Reading a nanobody interface on MntR, mutation by mutation

A tyrosine projects from one of the helices of MntR, a bacterial transcriptional regulator, offering a binder both a ring to lean on and a hydroxyl to hydrogen bond with. It belongs to a largely helical site, approached here by a nanobody. All the structures and binding changes below come from computational prediction, and none from experiment.

The target sequence is: MEEKLSKSLEDYLEAILIIKKQKGEVRVKDLMSFFNYKVSSVNQAIKQLKAKELVEHESYGNIKLTEKGKNLAKQVYKKHTLLVEFLSSILQIEQNIAERDACSFEHFIHEETYRKFKKMVKFFNKNTECLKLLQKIIGEEK

The starting nanobody is: EVQLVESGGGVVQPGGSLRLSCVASRIISVLYDVAWYRQTPGNQRDWLATIIGGYNKQYADSVKGRFTVSRDNAKNTVYLQMNSLRPEDTALYYCRDLVKDYWGQGTLVTVSS

Here is the predicted structure of the unmutated complex.
Amino acid sequence: MEEKLSKSLEDYLEAILIIKKQKGEVRVKDLMSFFNYKVSSVNQAIKQLKAKELVEHESYGNIKLTEKGKNLAKQVYKKHTLLVEFLSSILQIEQNIAERDACSFEHFIHEETYRKFKKMVKFFNKNTECLKLLQKIIGEEK
Amino acid sequence: EVQLVESGGGVVQPGGSLRLSCVASRIISVLYDVAWYRQTPGNQRDWLATIIGGYNKQYADSVKGRFTVSRDNAKNTVYLQMNSLRPEDTALYYCRDLVKDYWGQGTLVTVSS
Repeated sequence: MEEKLSKSLEDYLEAILIIKKQKGEVRVKDLMSFFNYKVSSVNQAIKQLKAKELVEHESYGNIKLTEKGKNLAKQVYKKHTLLVEFLSSILQIEQNIAERDACSFEHFIHEETYRKFKKMVKFFNKNTECLKLLQKIIGEEK
Repeated sequence: EVQLVESGGGVVQPGGSLRLSCVASRIISVLYDVAWYRQTPGNQRDWLATIIGGYNKQYADSVKGRFTVSRDNAKNTVYLQMNSLRPEDTALYYCRDLVKDYWGQGTLVTVSS
């Protein structure tokens, strides 16, 4: 069964994962600060994620990813970070541009495309001489 | 193994300022999502500030208004600017790459007269 989530809800899942990493727990106020959104917007998104069984939300408090929610959040986060790594570290695109382009791509690429990018990044990480040659060629100007 | 390297720690008087730097030990590492923590002996690391990409900045209440996180994309470096330092800010300061979960060895900040 394919889970179709809006970009906004995927952004919430990713944010929950990140905040959990940094603080050990996730509260509505943390998401408000993360996005600079009002409590009503955050509560509405959490209700939608809860209805999809992607989060659990205890009264007034902690937001927790379900196993399903955690898996989807990790997929979104891994796509984002892989694309940033490819664009910035492999192609040597300026960090701000690489970040913006990664954010533009991550919600629309298919899993097969993602898997091929992952293999390519892994190849260059293991084969530094090939990476240097690629970067020399890409960096050449006429 | 990729390690983060903090620098800029030292001894400073109360009310003084320091700027800490965080850089990866290897060229390939991208400092994208970075968090700062501090630790005193016998305690767990306390979260202080996080920068997500170049835009999203979050601060713990204890340092909001005094500490600022920023990044220099050209140098692939993340900074923690610490102003109005107090003796209770004395700690070992760590940066953490949230993407790959790398930590630095820490840089010591001592605030004393």

Residues are numbered sequentially along each chain, without an antibody numbering scheme. That tyrosine is target Tyr77, and it hydrogen bonds to binder Asp33 in CDR1. Nearby, binder Tyr32 rests against target His80, Val84 and Glu99. CDR2 and the framework cover target Gln22, Lys23, Ser33 and Phe34, while CDR3 reaches target Lys21, Thr81 and Glu85. Every mutation is in the binder, and each candidate is built from and compared with the best design so far.

The first candidate, K100E in CDR3, is predicted to be deleterious. Binder Lys100 forms a salt bridge with target Glu85, and the mutant has no reliable pose. Putting an acid opposite an acid plausibly turns attraction into repulsion, so the lysine stays.

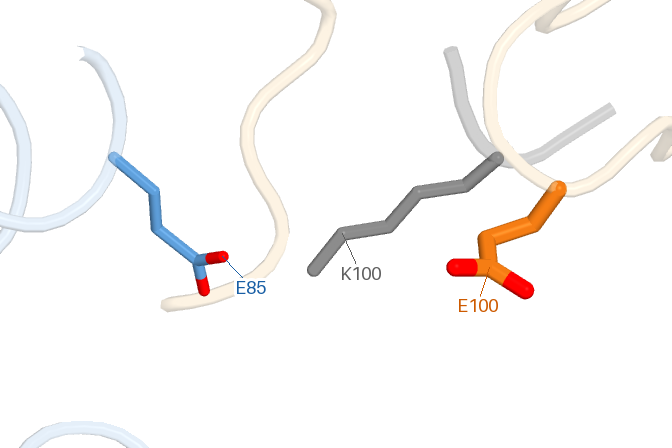
K100E beside target Glu85, with the old side chain in gray, the new one in orange and target residues in blue. Each close-up shows one of several predicted models, with close polar atoms joined by dashes; the discussion ignores those that don't recur across predictions.

With L98Y, also in CDR3, the modelled interface deteriorates sharply. Binder Leu98 hydrogen bonds to target Lys21 through its backbone, and the tyrosine version cannot be placed with confidence. Tyrosine has the same backbone atoms, so the likely trouble is a ring too bulky to let the loop sit as before.

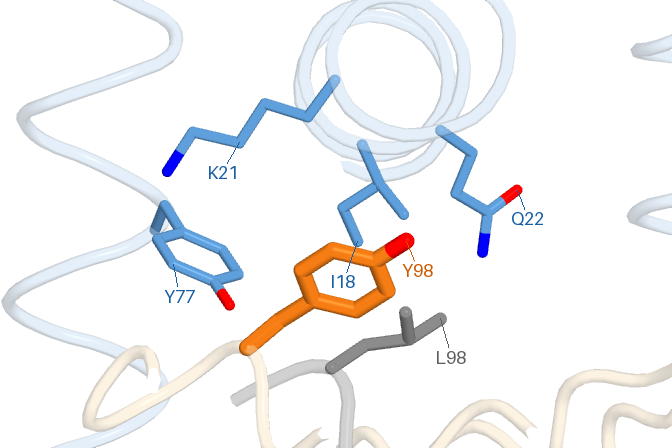
L98Y with target Ile18, Lys21, Gln22 and Tyr77.

I28T in CDR1 is predicted to be neutral. Threonine keeps the backbone hydrogen bond that isoleucine makes to target Ser89, which may be why the side chain matters little. Elsewhere, binder Ile52 gains contact with target Ile18, and binder Gln58 loses its bond to the backbone of target Ser33. The starting design remains the best so far.

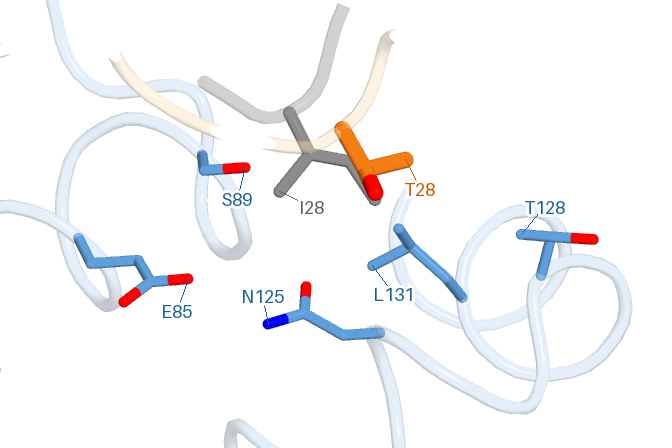
I28T with target Glu85, Ser89, Asn125, Thr128 and Leu131.

Combining V30N in CDR1 with Q58S in CDR2 makes the modelled interface deteriorate. Binder Val30 only grazes target Glu85 and Ser89, while Gln58 bonds to the target Ser33 backbone. Serine may be too short to reach that far, but the pose is uncertain and the mutations come together, so neither can be singled out. Both are dropped.

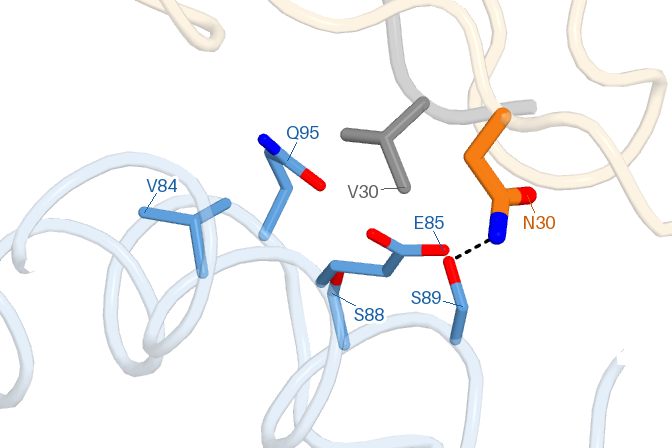
V30N with target Val84, Glu85, Ser88, Ser89 and Gln95.

R96L in CDR3 is predicted to be deleterious. Binder Arg96 hydrogen bonds to the backbone of target Lys21, something a leucine side chain cannot do. No dependable pose emerges, so blaming that bond is an inference, and arginine is retained.

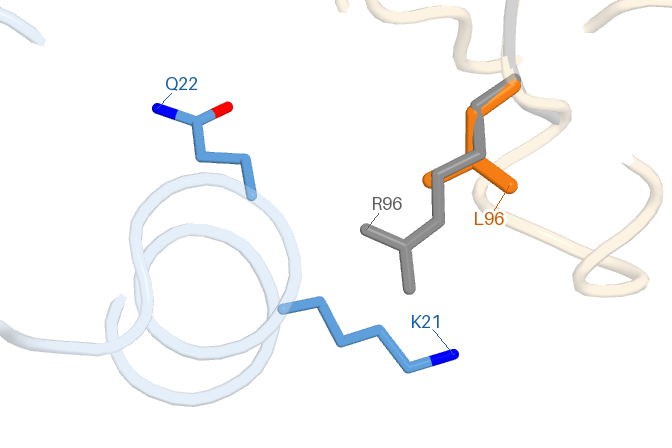
R96L laid onto the earlier design's pose, with target Lys21 and Gln22.

I52L in CDR2 leaves the modelled interface about as good as before. Binder Ile52 lies against target Phe34, and leucine touches both Phe34 and Ile18. This greasy patch seems to accept either shape, but the added contact brings no clear gain and the mutation is not kept.

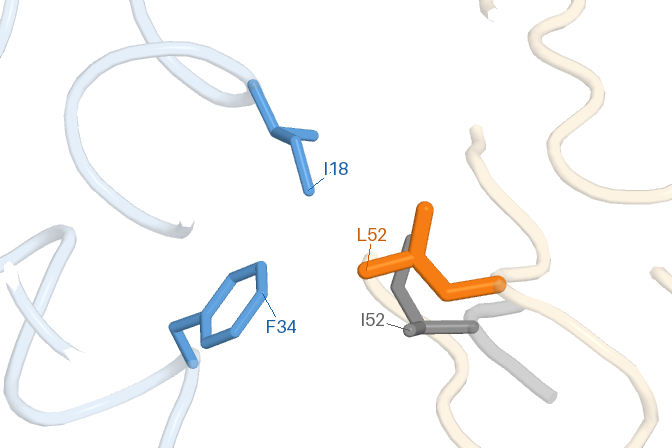
I52L with target Ile18 and Phe34.

The next candidate, R96Q, is predicted to be strongly deleterious. Glutamine could in principle donate a hydrogen bond to the target Lys21 backbone, yet this binder also fails to settle convincingly. Taken with the leucine result, this suggests that arginine's reach or charge matters. The contacts do not explain why glutamine fares so badly.

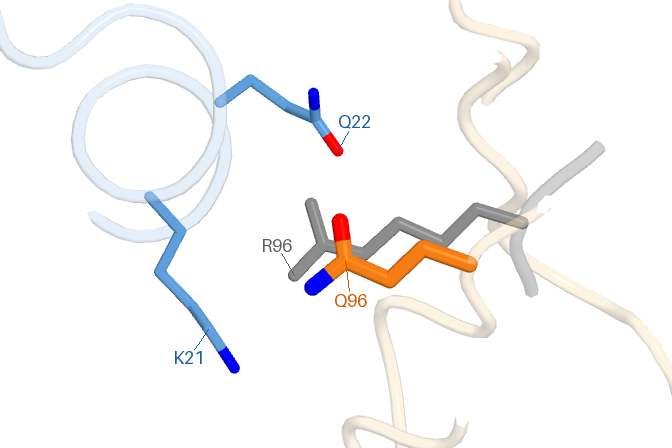
R96Q with target Lys21 and Gln22.

The modelled interface deteriorates with V99H in CDR3. Binder Val99 sits against target Thr81, and the histidine mutant's placement is unresolved. A larger, more polar ring may suit that spot poorly, and valine stays.

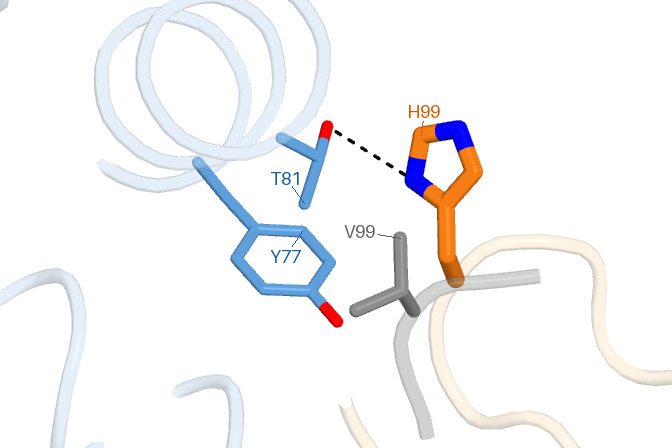
V99H with target Tyr77 and Thr81.

For N56Y in CDR2, the predicted effect is deleterious. Binder Asn56 hydrogen bonds to the backbone of target Phe34. The mutant gives no trustworthy geometry, but tyrosine probably cannot put a polar group where the short amide does. The starting design is still the best so far.

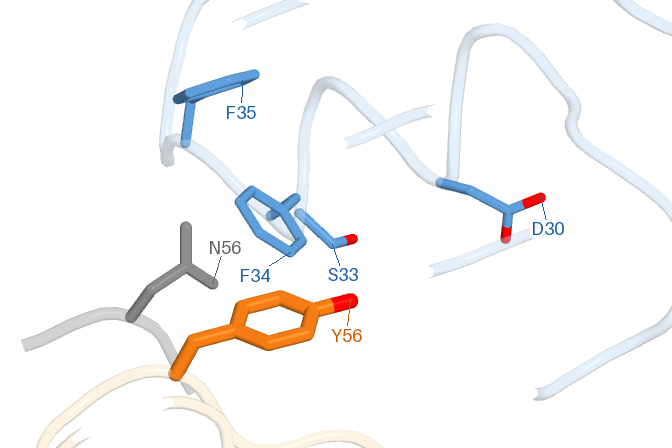
N56Y with target Asp30, Ser33, Phe34 and Phe35.

V30M in CDR1 is predicted to be beneficial. Where valine skims target Glu85 and Ser89, methionine also brushes Val84, Ser88 and Gln95, and binder Ile52 picks up target Ile18. The contacts at position 30 remain light, but a long, flexible, nonpolar side chain may follow the helix surface better. This becomes the best design so far.

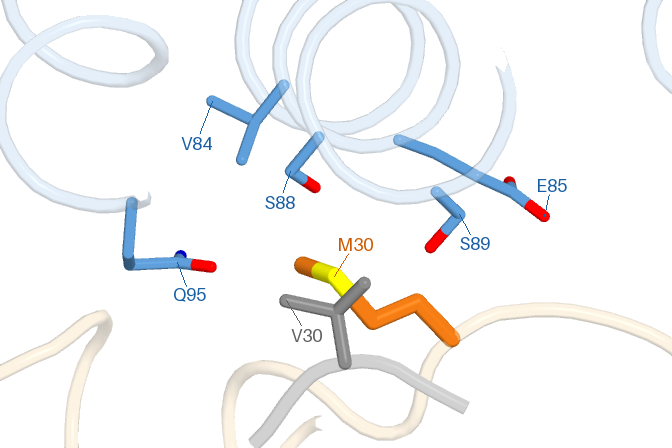
V30M with target Val84, Glu85, Ser88, Ser89 and Gln95.

Add G54Y in CDR2, and the modelled interface improves greatly. Glycine offers only a backbone hydrogen bond to target Glu99. Tyrosine lies against target Val84 and Gln95 and hydrogen bonds to Ser88. Binder Tyr55 also gains contact with target Asn96, although binder Tyr32 stops packing against Glu99. The ring appears to fill unused space while its hydroxyl finds a partner. The best design so far now carries V30M and G54Y.

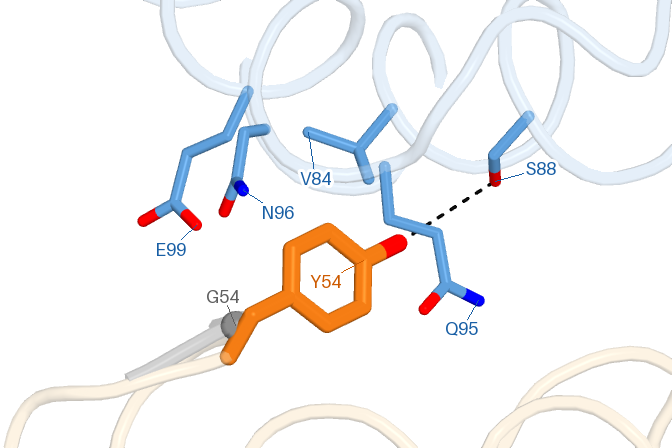
G54Y with target Val84, Ser88, Gln95, Asn96 and Glu99.

Y54K makes the modelled interface deteriorate markedly. Lysine loses the contacts with target Val84, Gln95 and Ser88, and has just the backbone bond to Glu99 that glycine had. Binder Tyr32 also lets go of target His80, and binder Leu98 stops packing against target Gln22. Length and positive charge apparently cannot replace the ring and hydroxyl, even near a glutamate, so tyrosine stays.

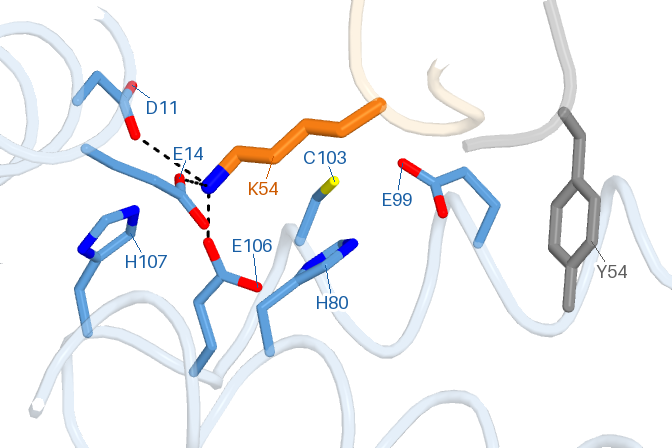
Y54K, with the old binder laid onto the new pose, alongside target Asp11, Glu14, His80, Glu99, Cys103, Glu106 and His107.

On its own, Q58M in CDR2 is predicted to be deleterious. Binder Gln58 rests on target Ser33 and bonds to its backbone, whereas methionine makes only glancing contact with target Ile19, Gln22, Asp30 and Phe34. The two side chains are similar in size, which points to the amide as the useful part. The earlier candidate containing Q58S is consistent with that, and glutamine is kept.

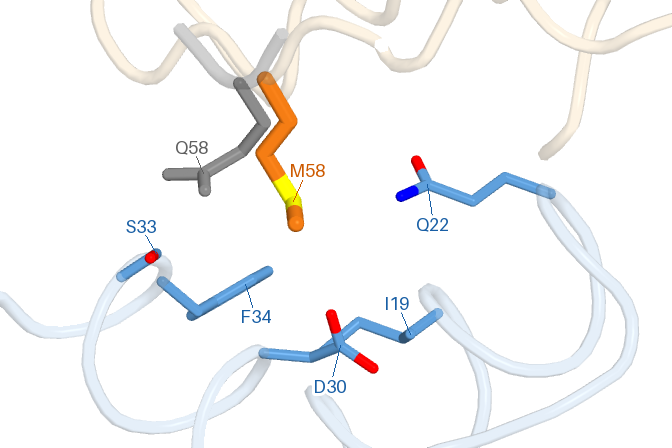
Q58M with target Ile19, Gln22, Asp30, Ser33 and Phe34.

D33V in CDR1 has a large deleterious effect in the prediction. Valine still touches target Tyr77 and adds Ile18, but it cannot make the aspartate's hydrogen bond. Binder Tyr32, Tyr54 and Val99 gain packing against target Glu99, Asn96 and Tyr77, respectively. Meanwhile, binder Thr50 loses its packing on target Gln22, and binder Leu98 loses its backbone bond to target Lys21. Extra packing seems a poor trade for these hydrogen bonds, and aspartate remains.

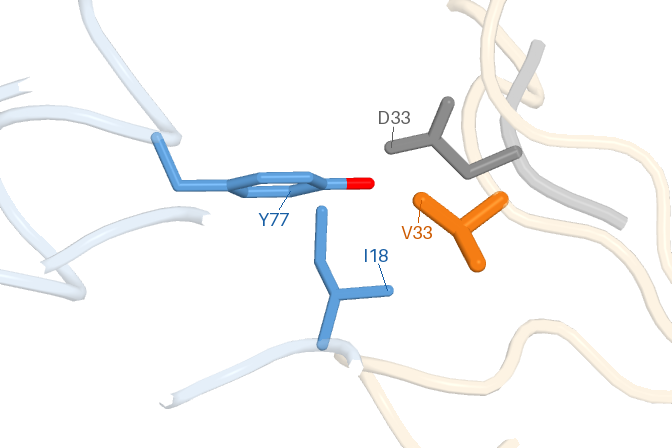
D33V with target Ile18 and Tyr77.

With I52V in CDR2 and D101E in CDR3 together, the modelled interface improves. Valine keeps isoleucine's contacts with target Ile18 and Phe34. Binder Asp101 has no consistent partner on the target, but the longer glutamate forms a salt bridge with Lys21. That bridge is an appealing explanation, though neither mutation is tested alone. Both are carried forward.

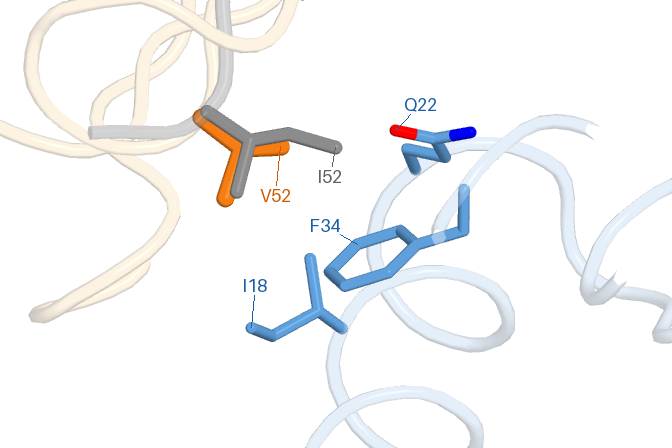
I52V with target Ile18, Gln22 and Phe34.

That candidate is the best overall, carrying V30M, I52V, G54Y and D101E. Its predicted binding is far better than the starting design's, and its interface is modelled with confidence.

The final nanobody is: EVQLVESGGGVVQPGGSLRLSCVASRIISMLYDVAWYRQTPGNQRDWLATIVGYYNKQYADSVKGRFTVSRDNAKNTVYLQMNSLRPEDTALYYCRDLVKEYWGQGTLVTVSS

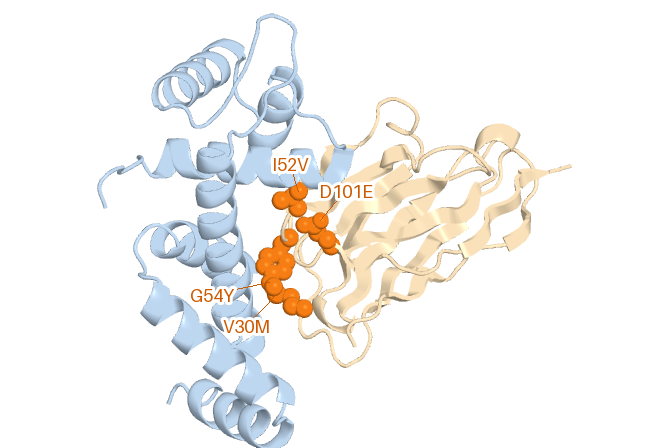
The whole final complex, with the target in pale blue, the binder in pale orange and side chains that differ from the start as orange spheres.

For this target, the predictions favor nonpolar coverage of the surface around Val84. Tyrosine at binder position 54 gives the largest gain, packing there while bonding to target Ser88. Methionine at 30 helps, and binder Tyr32 ends up covering target His80, Thr81 and Val84. The target Ile18 and Phe34 patch accepts several aliphatic side chains at binder position 52, and compact valine at 99 suits target Tyr77 and Thr81.

Around that packing, the predictions favor specific polar partners: binder Asp33 for target Tyr77, and binder Asn56, Gln58 and Arg96 for the target backbone at Phe34, Ser33 and Lys21, respectively. Glutamate at binder position 101 can pair with target Lys21, though its separate contribution is unknown. They disfavor nonpolar replacements for the hydrogen-bonding side chains at binder positions 33, 58 and 96, glutamine at 96, bulky rings at 56, 98 or 99, lysine at 54, and an acid at 100 facing target Glu85.